The target is a bacterial response regulator receiver protein, a kind of module that relays signals in two-component systems.

Target sequence: MIRVVPAEDQGMVLGAFAALLDLQPNVQVVATTTTGDAALAAVREHRPDVLVTDIEMPGRTGLDVAVALRERGWL

Starting binder, an 89-residue miniprotein: MRHVILIDKKLIAELAKDYDLSKPDDVAAFQRDVAENTLLAIENRESFKGLPGYSDDVVGQFIYRSINGTRYLAAIDKNGNIYIQEIKQ

Folding the sequences together gives this model.
């Protein structure tokens, strides 16, 4: 079971996309988020296997989130 | 291993050019295409370590499809540098 958090800034694609991912037998969407700060918090709380994020989000970008996770040793 | 899959809105916009988004069937097909590319990145998340230039500086990974339909594995480092390898399907 691959535990996934998607993060996107209110994109209608990721809304339908999260549901499509959750239909896959090996994937579980454990939370959905809409900002970089929420994405970082969700990763800390849910400890997913994969974060899927837009690169560009309001405030903290997906790239900034990825860098922060690497620096903290969570990747 | 934990991984980050990065989705670039510019790549999504290029993919969207194959669709007429005023049509509901095309919207659905586009959404499935984005999901399929993301699923490929998730399923192949351990294979990104084989990319040329891959290193501990890599913070994110993605798969995208070019206008001609060719698919690429890509990695991005903490400085935003992108390392790309073509996937043969």
């Amino acid at each position: 079971m691959i535990r996934v958090v998607p993060a996107e800034d209110q994109g209608m694609v990721l809304g339908a996309f999260a549901a499509l991912l959750d239909l896959q037998p090996n994937v579980q969407v454990v939370a959905t988020t809409t900002t970089g700060d929420a994405a970082l918090a969700a990763v800390r709380e849910h400890r997913p296997d994969v974060l899927v994020t837009d690169i560009e989000m309001p405030g903290r970008t997906g790239l900034d989130v990825a860098v922060a996770l690497r620096e903290r040793g969570w990747l | 291993m934990r991984h980050v899959i990065l989705i670039d809105k510019k790549l999504i916009a290029e993919l969207a050019k194959d669709y007429d988004l005023s049509k509901p069937d095309d919207v659905a097909a586009f959404q499935r295409d984005v999901a399929e590319n993301t699923l490929l990145a998730i399923e192949n998340r351990e294979s990104f370590k084989g990319l040329p230039g891959y290193s501990d500086d890599v913070v994110g990974q993605f798969i995208y499809r070019s206008i001609n339909g060719t698919r690429y594995l890509a990695a991005i480092d903490k400085n935003g540098n992108i390392y790309i390898q073509e996937i043969k399907q």

The site is largely hydrophobic and centres on the target strand from Val50 to Thr53, which pairs with the binder's first strand. On one side, the binder's second helix lies against target Phe17, Leu20 and Leu21. On the other lie target Leu63, Ala66, Arg70 and Trp74. All structures and binding effects described here are computed, not measured.

## Mutant 1

The binder first receives Val4→Phe/Leu6→Phe/Lys9→His. Val4 packs against target Leu51, Ala66 and Leu75, Leu6 meets target Ile55 and Gly62, and Lys9 forms a salt bridge with target Asp9. Predicted affinity is much lower than for the starting design, which is kept. No reliable complex emerges. Neighbouring aromatic rings may crowd the strand, and histidine is a poor replacement in a salt bridge.

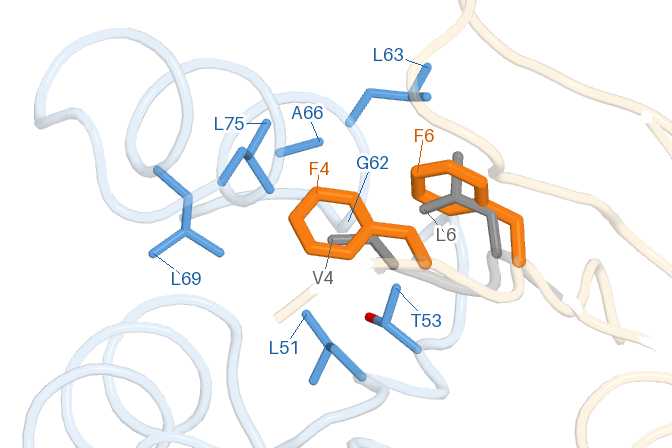
Val4→Phe and Leu6→Phe near target Leu51, Thr53, Ala66 and Leu75, with old side chains gray, new ones orange and target residues blue. The close-ups each come from a single predicted structure, whose polar contacts are dashed; a bond that most other predictions lack is treated as absent in the text.

## Mutant 2

Arg2→Asn/Leu6→Phe changes the same leucine, along with an arginine that rests on target Trp74, close to the like charge of target Arg47. The pair is predicted to boost binding greatly, making this the best design so far.

Asn2 stays against Trp74 and hydrogen-bonds to its backbone, while Phe6 spreads across target Thr53, Ile55, Leu63 and Ala66. Relieved repulsion and fuller hydrophobic packing could both contribute. They apparently outweigh the loss of the Lys9 salt bridge and of contacts from binder Ile7 and Asp8 to target Ile55. Phe6 alone therefore seems unlikely to explain mutant 1.

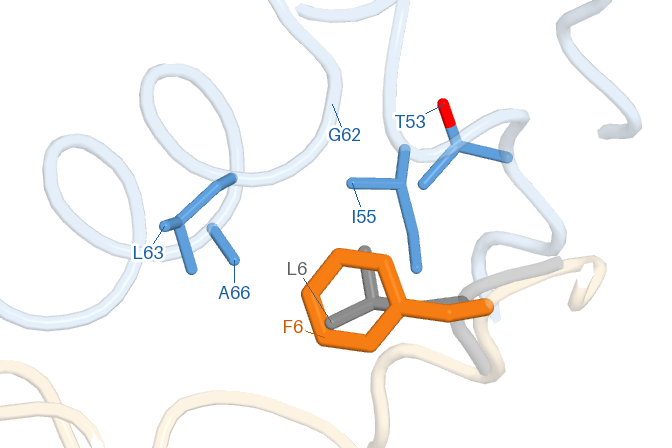
Leu6→Phe among target Thr53, Ile55, Gly62, Leu63 and Ala66.

## Mutant 3

In Met1→Gln/Ser55→Thr, the methionine only grazes target Asp49 and the serine has no lasting target contact. Predicted binding is essentially unchanged, and neither mutation is kept. Both replacements remain as peripheral as the originals.

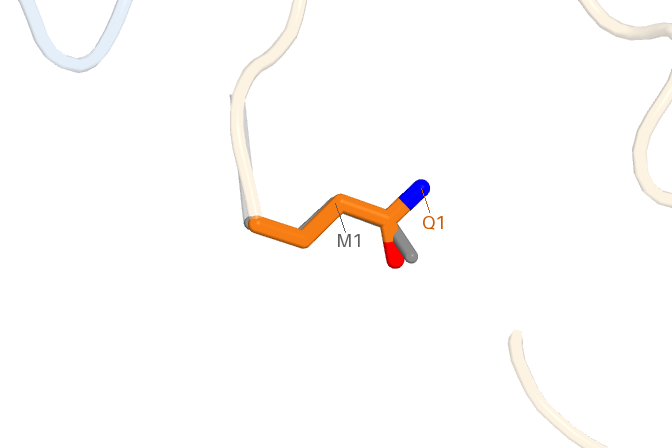
Met1→Gln, with no target residue near enough to draw.

## Mutant 4

Ile5→Trp/Lys78→Tyr alters a strand residue packed against target Val50 and Val52, and a loop residue that brushes target Val67. Predicted binding is sharply reduced, with no dependable pose. Tryptophan may be too bulky where the backbones pair, although the tyrosine's effect cannot be separated.

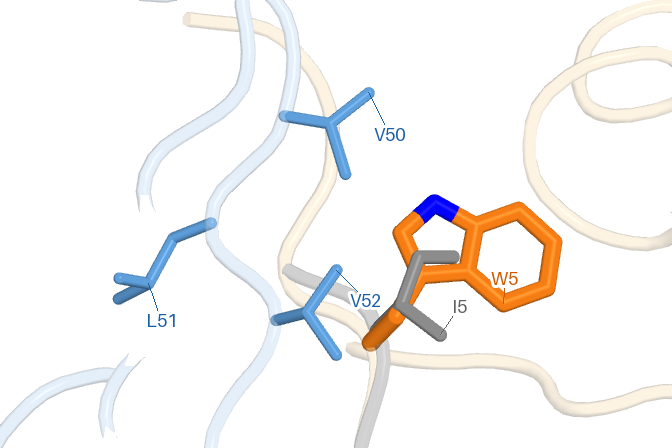
Ile5→Trp beside target Val50, Leu51 and Val52.

## Mutant 5

Met1→Gln/Phe62→Tyr/Ser66→Asp combines the marginal first residue with second-strand positions that make no steady target contact. Predicted affinity stays about level, and the mutations are set aside. The new side chains remain on the sidelines. Binder Val27 gains contact with target Met12 while binder Val59 loses target Arg70, apparently an even trade.

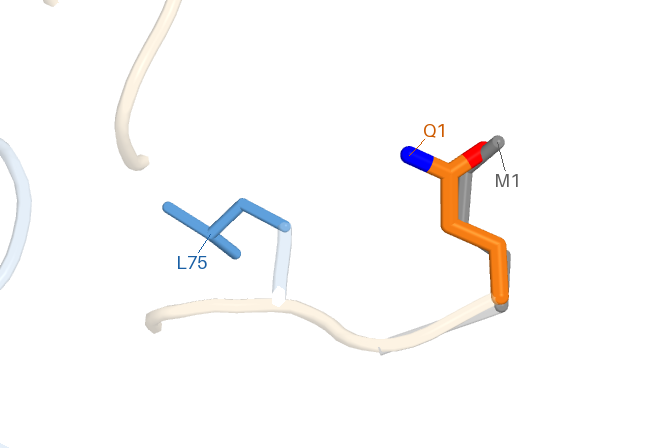
Met1→Gln near target Leu75.

## Mutant 6

Arg32→Asp/Ile42→Asn/Asp57→Lys replaces residues that respectively lie on target Leu20, pack against target Ile2 and skim target Arg70. The set is predicted to impair binding severely, and no convincing complex forms. Asn42 would put a polar amide against a hydrophobic patch, while Lys57 would bring positive charge near Arg70.

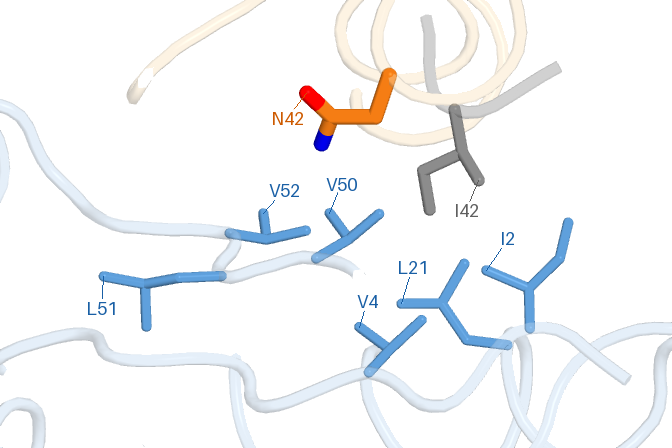
Ile42→Asn, overlaid on the earlier design's pose, near target Ile2, Val4, Leu21 and Val50.

## Mutant 7

Phe6→Ile/Leu39→Ile/Asp57→His changes the ring lying across target Thr53, Ile55, Leu63 and Ala66, a leucine against target Gln24, and the aspartate near target Arg70. Predicted affinity is lower than for the best design so far. Ile39 adds target Leu21 and His57 stays marginal, but Ile6 retains only Ile55. The smaller side chain's shorter reach is the likeliest cost.

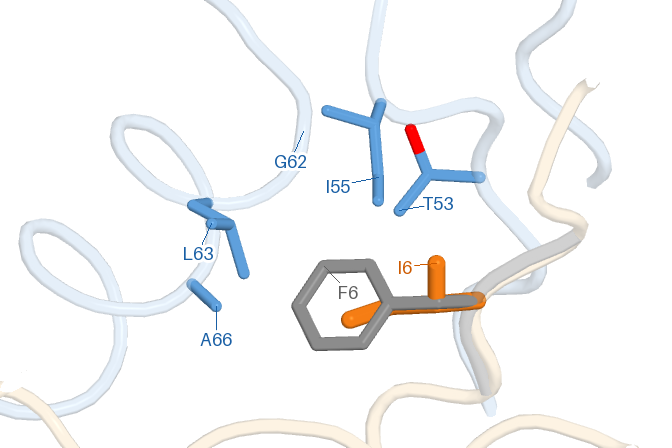
Phe6→Ile among target Thr53, Ile55, Leu63 and Ala66.

## Mutant 8

Phe6→Asn/Ile42→Val alters the same ring and the isoleucine against target Ile2. Predicted binding falls steeply, leaving no trustworthy pose. Asparagine is small and polar for the surface that Phe6 covers, and valine may loosen the helix's packing as well.

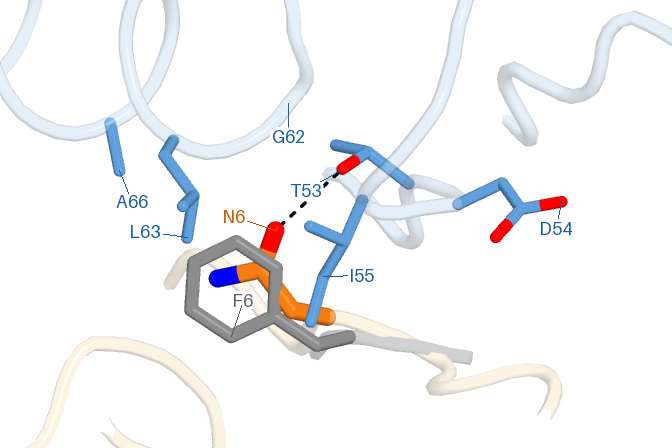
Phe6→Asn near target Thr53, Ile55, Leu63 and Ala66.

## Mutant 9

With Asn2→Ile/Val58→Ile, the binder exchanges the asparagine bonded to target Trp74 and a valine that lightly touches target Arg70 and Leu75. The pair is predicted to diminish binding. Yet Ile2 packs against target Pro48 and Trp74 and forms a backbone hydrogen bond with the latter, and Ile58 bonds to Arg70 through its backbone. These contacts do not explain the decline.

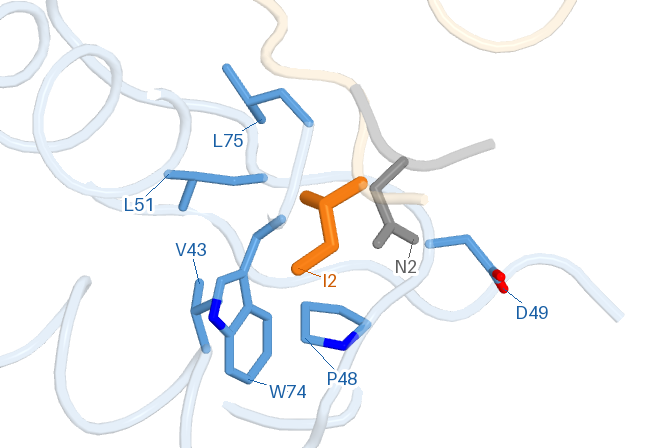
Asn2→Ile beside target Pro48, Asp49 and Trp74.

## Mutant 10

His3→Lys/Phe6→Glu/Asp56→Tyr involves the Phe6 ring and residues that bond through their backbones: His3 to target Asp49 and Leu51, and Asp56 to target Arg70. Predicted affinity is far lower, and the binder finds no reliable placement. Burying glutamate's charge against target Ile55 and Leu63 is a plausible cause, though the other mutations may add to it.

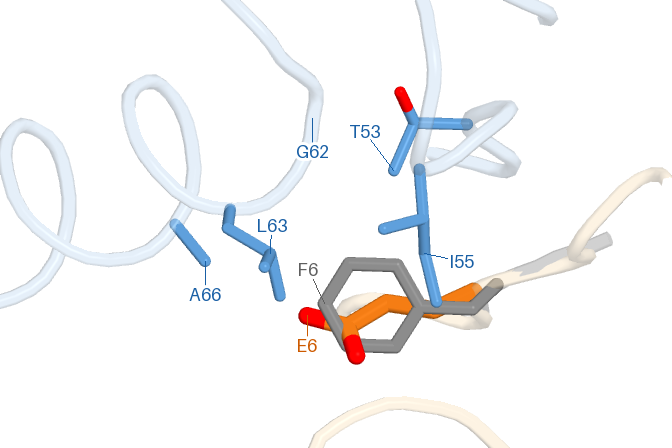
Phe6→Glu among target Thr53, Ile55, Leu63 and Ala66.

## Mutant 11

Val4→Ser/Phe6→Ile/Ala35→Leu changes the strand residues that flank target Ala66, plus an alanine against target Phe17 and Leu20. Predicted binding is greatly reduced, with no credible complex. The drop exceeds that of mutant 7, which also has Ile6, suggesting an added cost from polar Ser4, bulkier Leu35 or both.

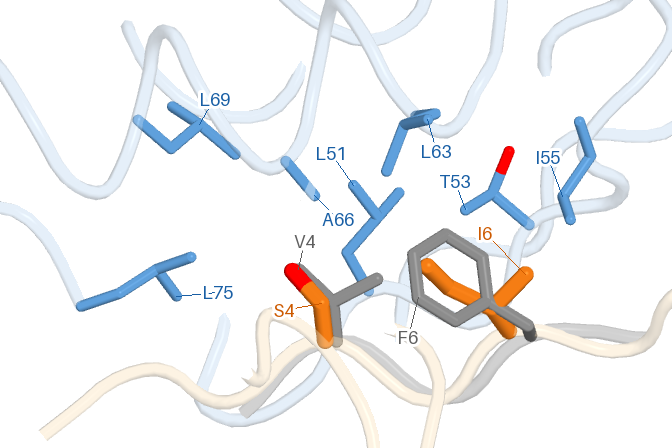
Val4→Ser and Phe6→Ile near target Leu51, Ile55, Ala66 and Leu75.

## Mutant 12

In Gln31→Glu/Leu39→Arg, the glutamine packs against target Ala16 and hydrogen-bonds to the backbone of target Met12, while the leucine meets target Gln24. Predicted affinity is lower. Arg39 gains a hydrogen bond to Gln24, but Glu31 merely brushes the target helix. Glutamate lacks glutamine's hydrogen-bond donor, which may account for the lost bond and part of the decline.

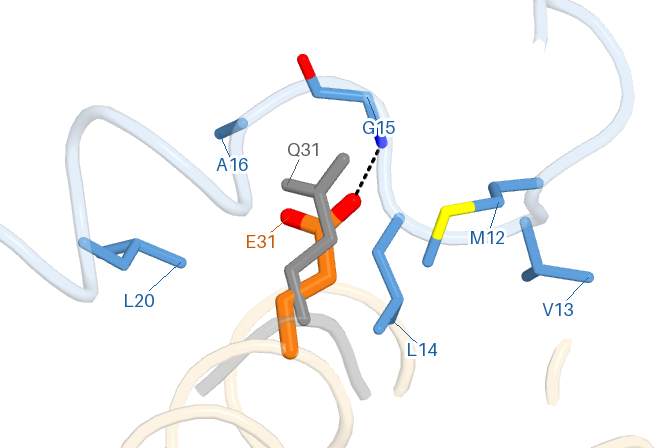
Gln31→Glu beside target Met12, Val13, Ala16 and Leu20.

## Mutant 13

Asp33→Glu/Glu36→Asp/Ile63→Val makes conservative exchanges at positions without steady target contacts. Together they are predicted to improve binding, and this becomes the best design so far.

The new residues also stay off the target, yet contacts lost in mutant 2 return. Binder Ile7 again pairs with the backbone of target Ile55, binder Asp8 packs against that residue, and binder Lys9 bridges to target Asp9. A subtle adjustment of the binder's fold may be responsible, but no single mutation can be credited.

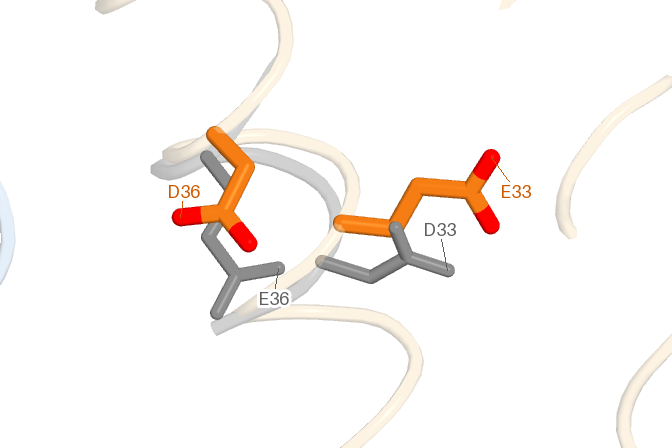
Asp33→Glu and Glu36→Asp, with no target residue within drawing range.

## Mutant 14

Phe6→Ile/Ile42→Thr again replaces the ring near target Leu63 and the side chain against target Ile2. Relative to the new best design so far, the pair is predicted to diminish binding drastically, and no dependable pose remains. As in mutant 8, hydrophobic bulk is removed on both sides of the paired strands, probably weakening both anchors.

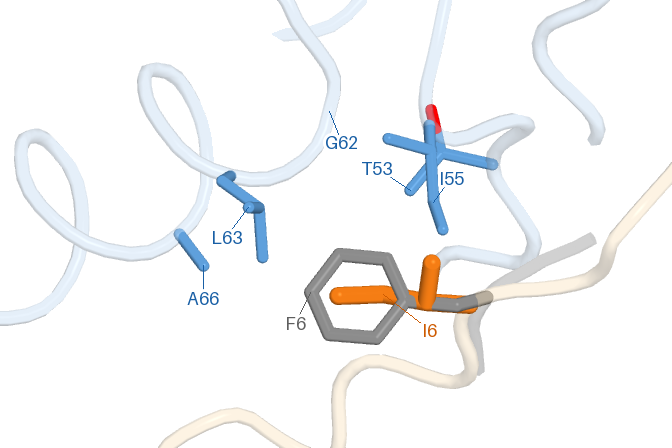
Phe6→Ile near target Thr53, Ile55, Leu63 and Ala66.

## Mutant 15

His3→Ile/Val34→Trp alters a residue backbone-paired with target Asp49 and Leu51, and a valine against target Phe17. Predicted affinity is much lower. Ile3 preserves the pairing and adds target Val50, while Trp34 touches both Val13 and Phe17 of the target. The contacts offer no explanation, though the large indole might strain the helix's fit.

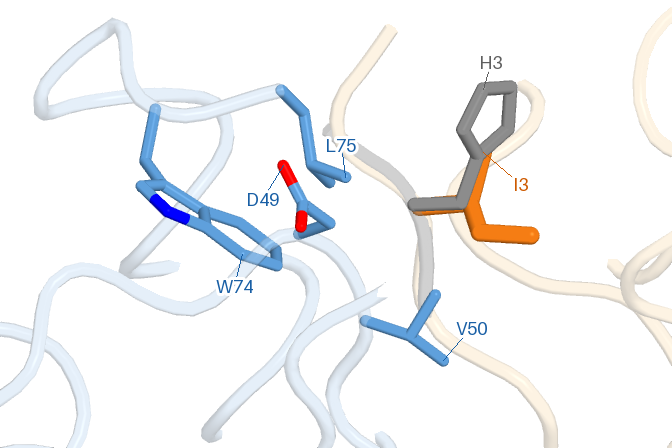
His3→Ile beside target Asp49, Val50, Trp74 and Leu75.

## Mutant 16

Asp25→Glu/Phe48→Arg/Asn68→Asp concerns residues with no persistent target contact. Predicted binding is reduced. The replacements make none either, and other binder residues even gain packing against target Met12 and Leu14. Any cause is probably indirect, perhaps the loss of Phe48's support within the binder.

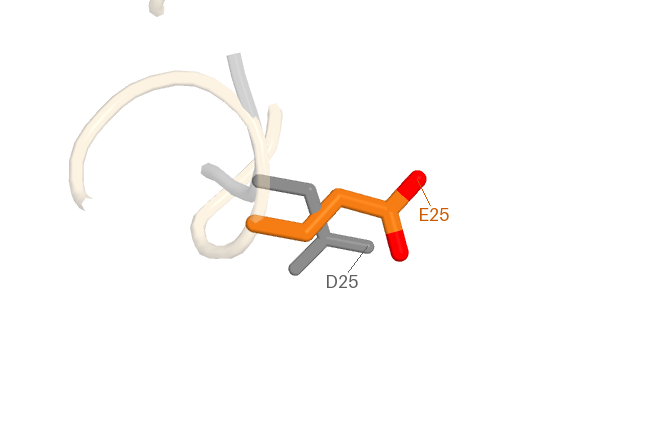
Asp25→Glu, with no target residue close enough to show.

## Mutant 17

Asn2→Ser/Phe6→Ala/Ala35→Leu changes the residues against target Trp74, Leu63 and Phe17, respectively. The combination is predicted to impair binding heavily. Ser2 still hydrogen-bonds to the target backbone, but Ala6 reaches only target Ile55. Leu35 leaves Phe17 to lie against target Leu20, Leu21 and Gln24, and binder Thr38 and Leu39 lose Leu21. An underfilled patch and a displaced helix are both plausible costs.

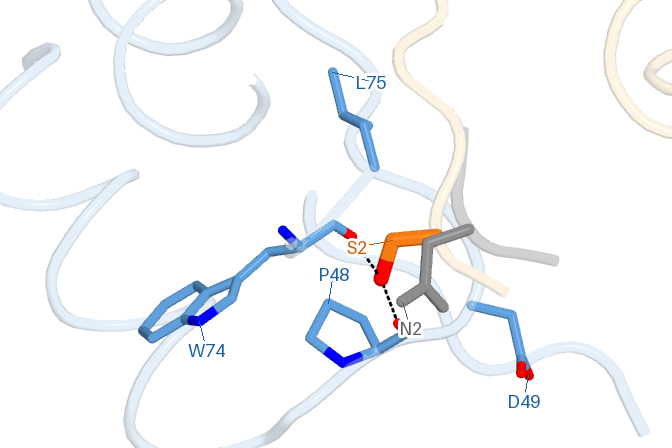
Asn2→Ser beside target Pro48, Asp49 and Trp74.

## Mutant 18

Asn2→His/Glu33→Asp/Asp56→Glu replaces the asparagine bonded to target Trp74, restores the original residue at noncontacting position 33, and lengthens the aspartate whose backbone bonds to target Arg70. Predicted affinity is lower. Glu56 keeps its bond, whereas His2 loses the hydrogen bond and only skims Trp74. That loss may matter, as may the partial reversal of mutant 13.

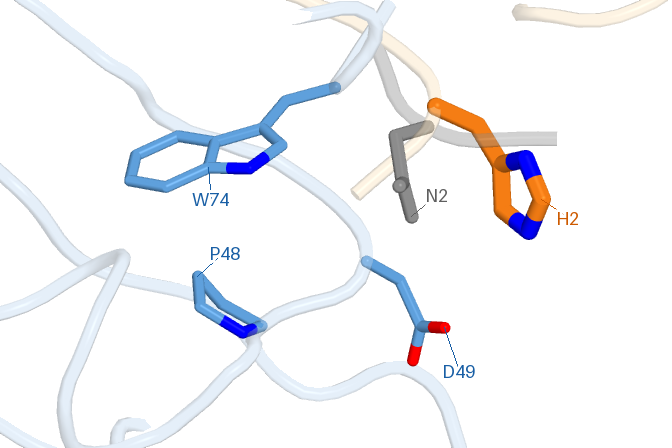
Asn2→His near target Pro48, Asp49 and Trp74.

## Mutant 19

In Val4→Asp/Gln31→Tyr, the valine sits among target Leu51, Ala66 and Leu75, while the glutamine now only grazes target Met12, Ala16 and Leu20. Predicted binding is sharply reduced, with no reliable complex. A carboxylate in valine's hydrophobic pocket is the more likely culprit, although Tyr31 is not tested alone.

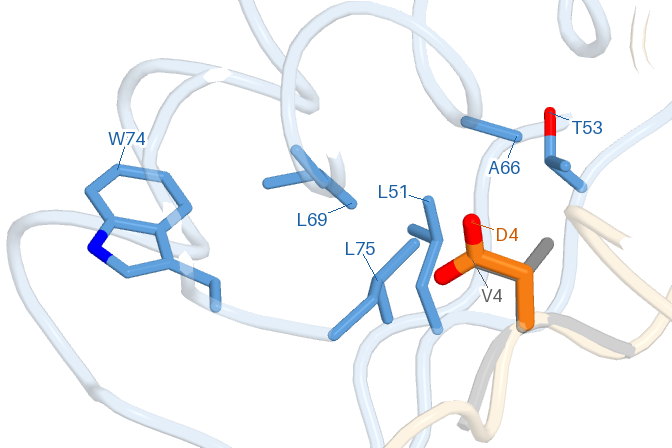
Val4→Asp among target Leu51, Ala66, Leu69 and Leu75.

## The final design

The best design overall is mutant 13, which carries Arg2→Asn/Leu6→Phe/Asp33→Glu/Glu36→Asp/Ile63→Val. Its predicted affinity is far higher than that of the starting binder, and its interface is modelled with confidence.

Final sequence: MNHVIFIDKKLIAELAKDYDLSKPDDVAAFQREVADNTLLAIENRESFKGLPGYSDDVVGQFVYRSINGTRYLAAIDKNGNIYIQEIKQ

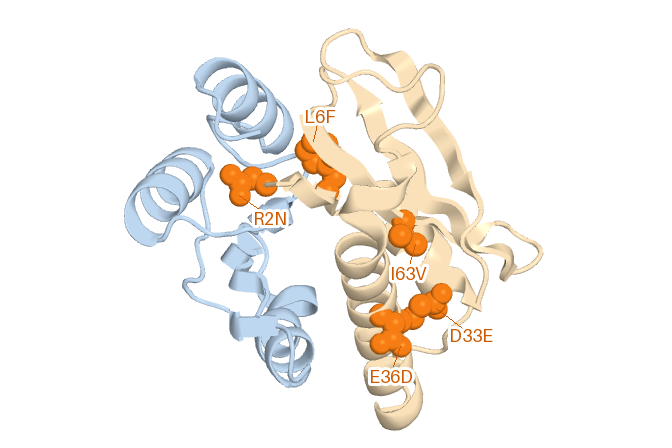
The final complex, with the target pale blue, the binder pale orange and side chains that differ from the start as orange spheres.

## What the target wants

The predictions favor a binder strand whose residues 3, 5 and 7 pair with the target backbone between Asp49 and Ile55, flanked by well-fitted hydrophobic side chains. Binder position 6 does best with phenylalanine, spanning target Thr53, Ile55, Leu63 and Ala66. Position 4 suits compact valine, and position 5 isoleucine. At the strand's ends, the favored design has neutral Asn2 bonded to the backbone of target Trp74, and Lys9 forming salt bridges with target Asp9 and Asp54.

On the binder helix, the predictions favor modest side chains at Val34 and Ala35 against target Phe17, with Thr38 and Leu39 against target Leu21 and a full-sized isoleucine at position 42 against target Ile2.

Because mutations were always tested in groups, the cautions are inferences. The predictions argue against polar or charged residues at binder positions 4, 6 and 42, smaller ones at 6 and 42, and extra bulk at 4, 5, 34 and 35. Added contacts do not guarantee higher predicted affinity, and changes away from the interface can move it in either direction.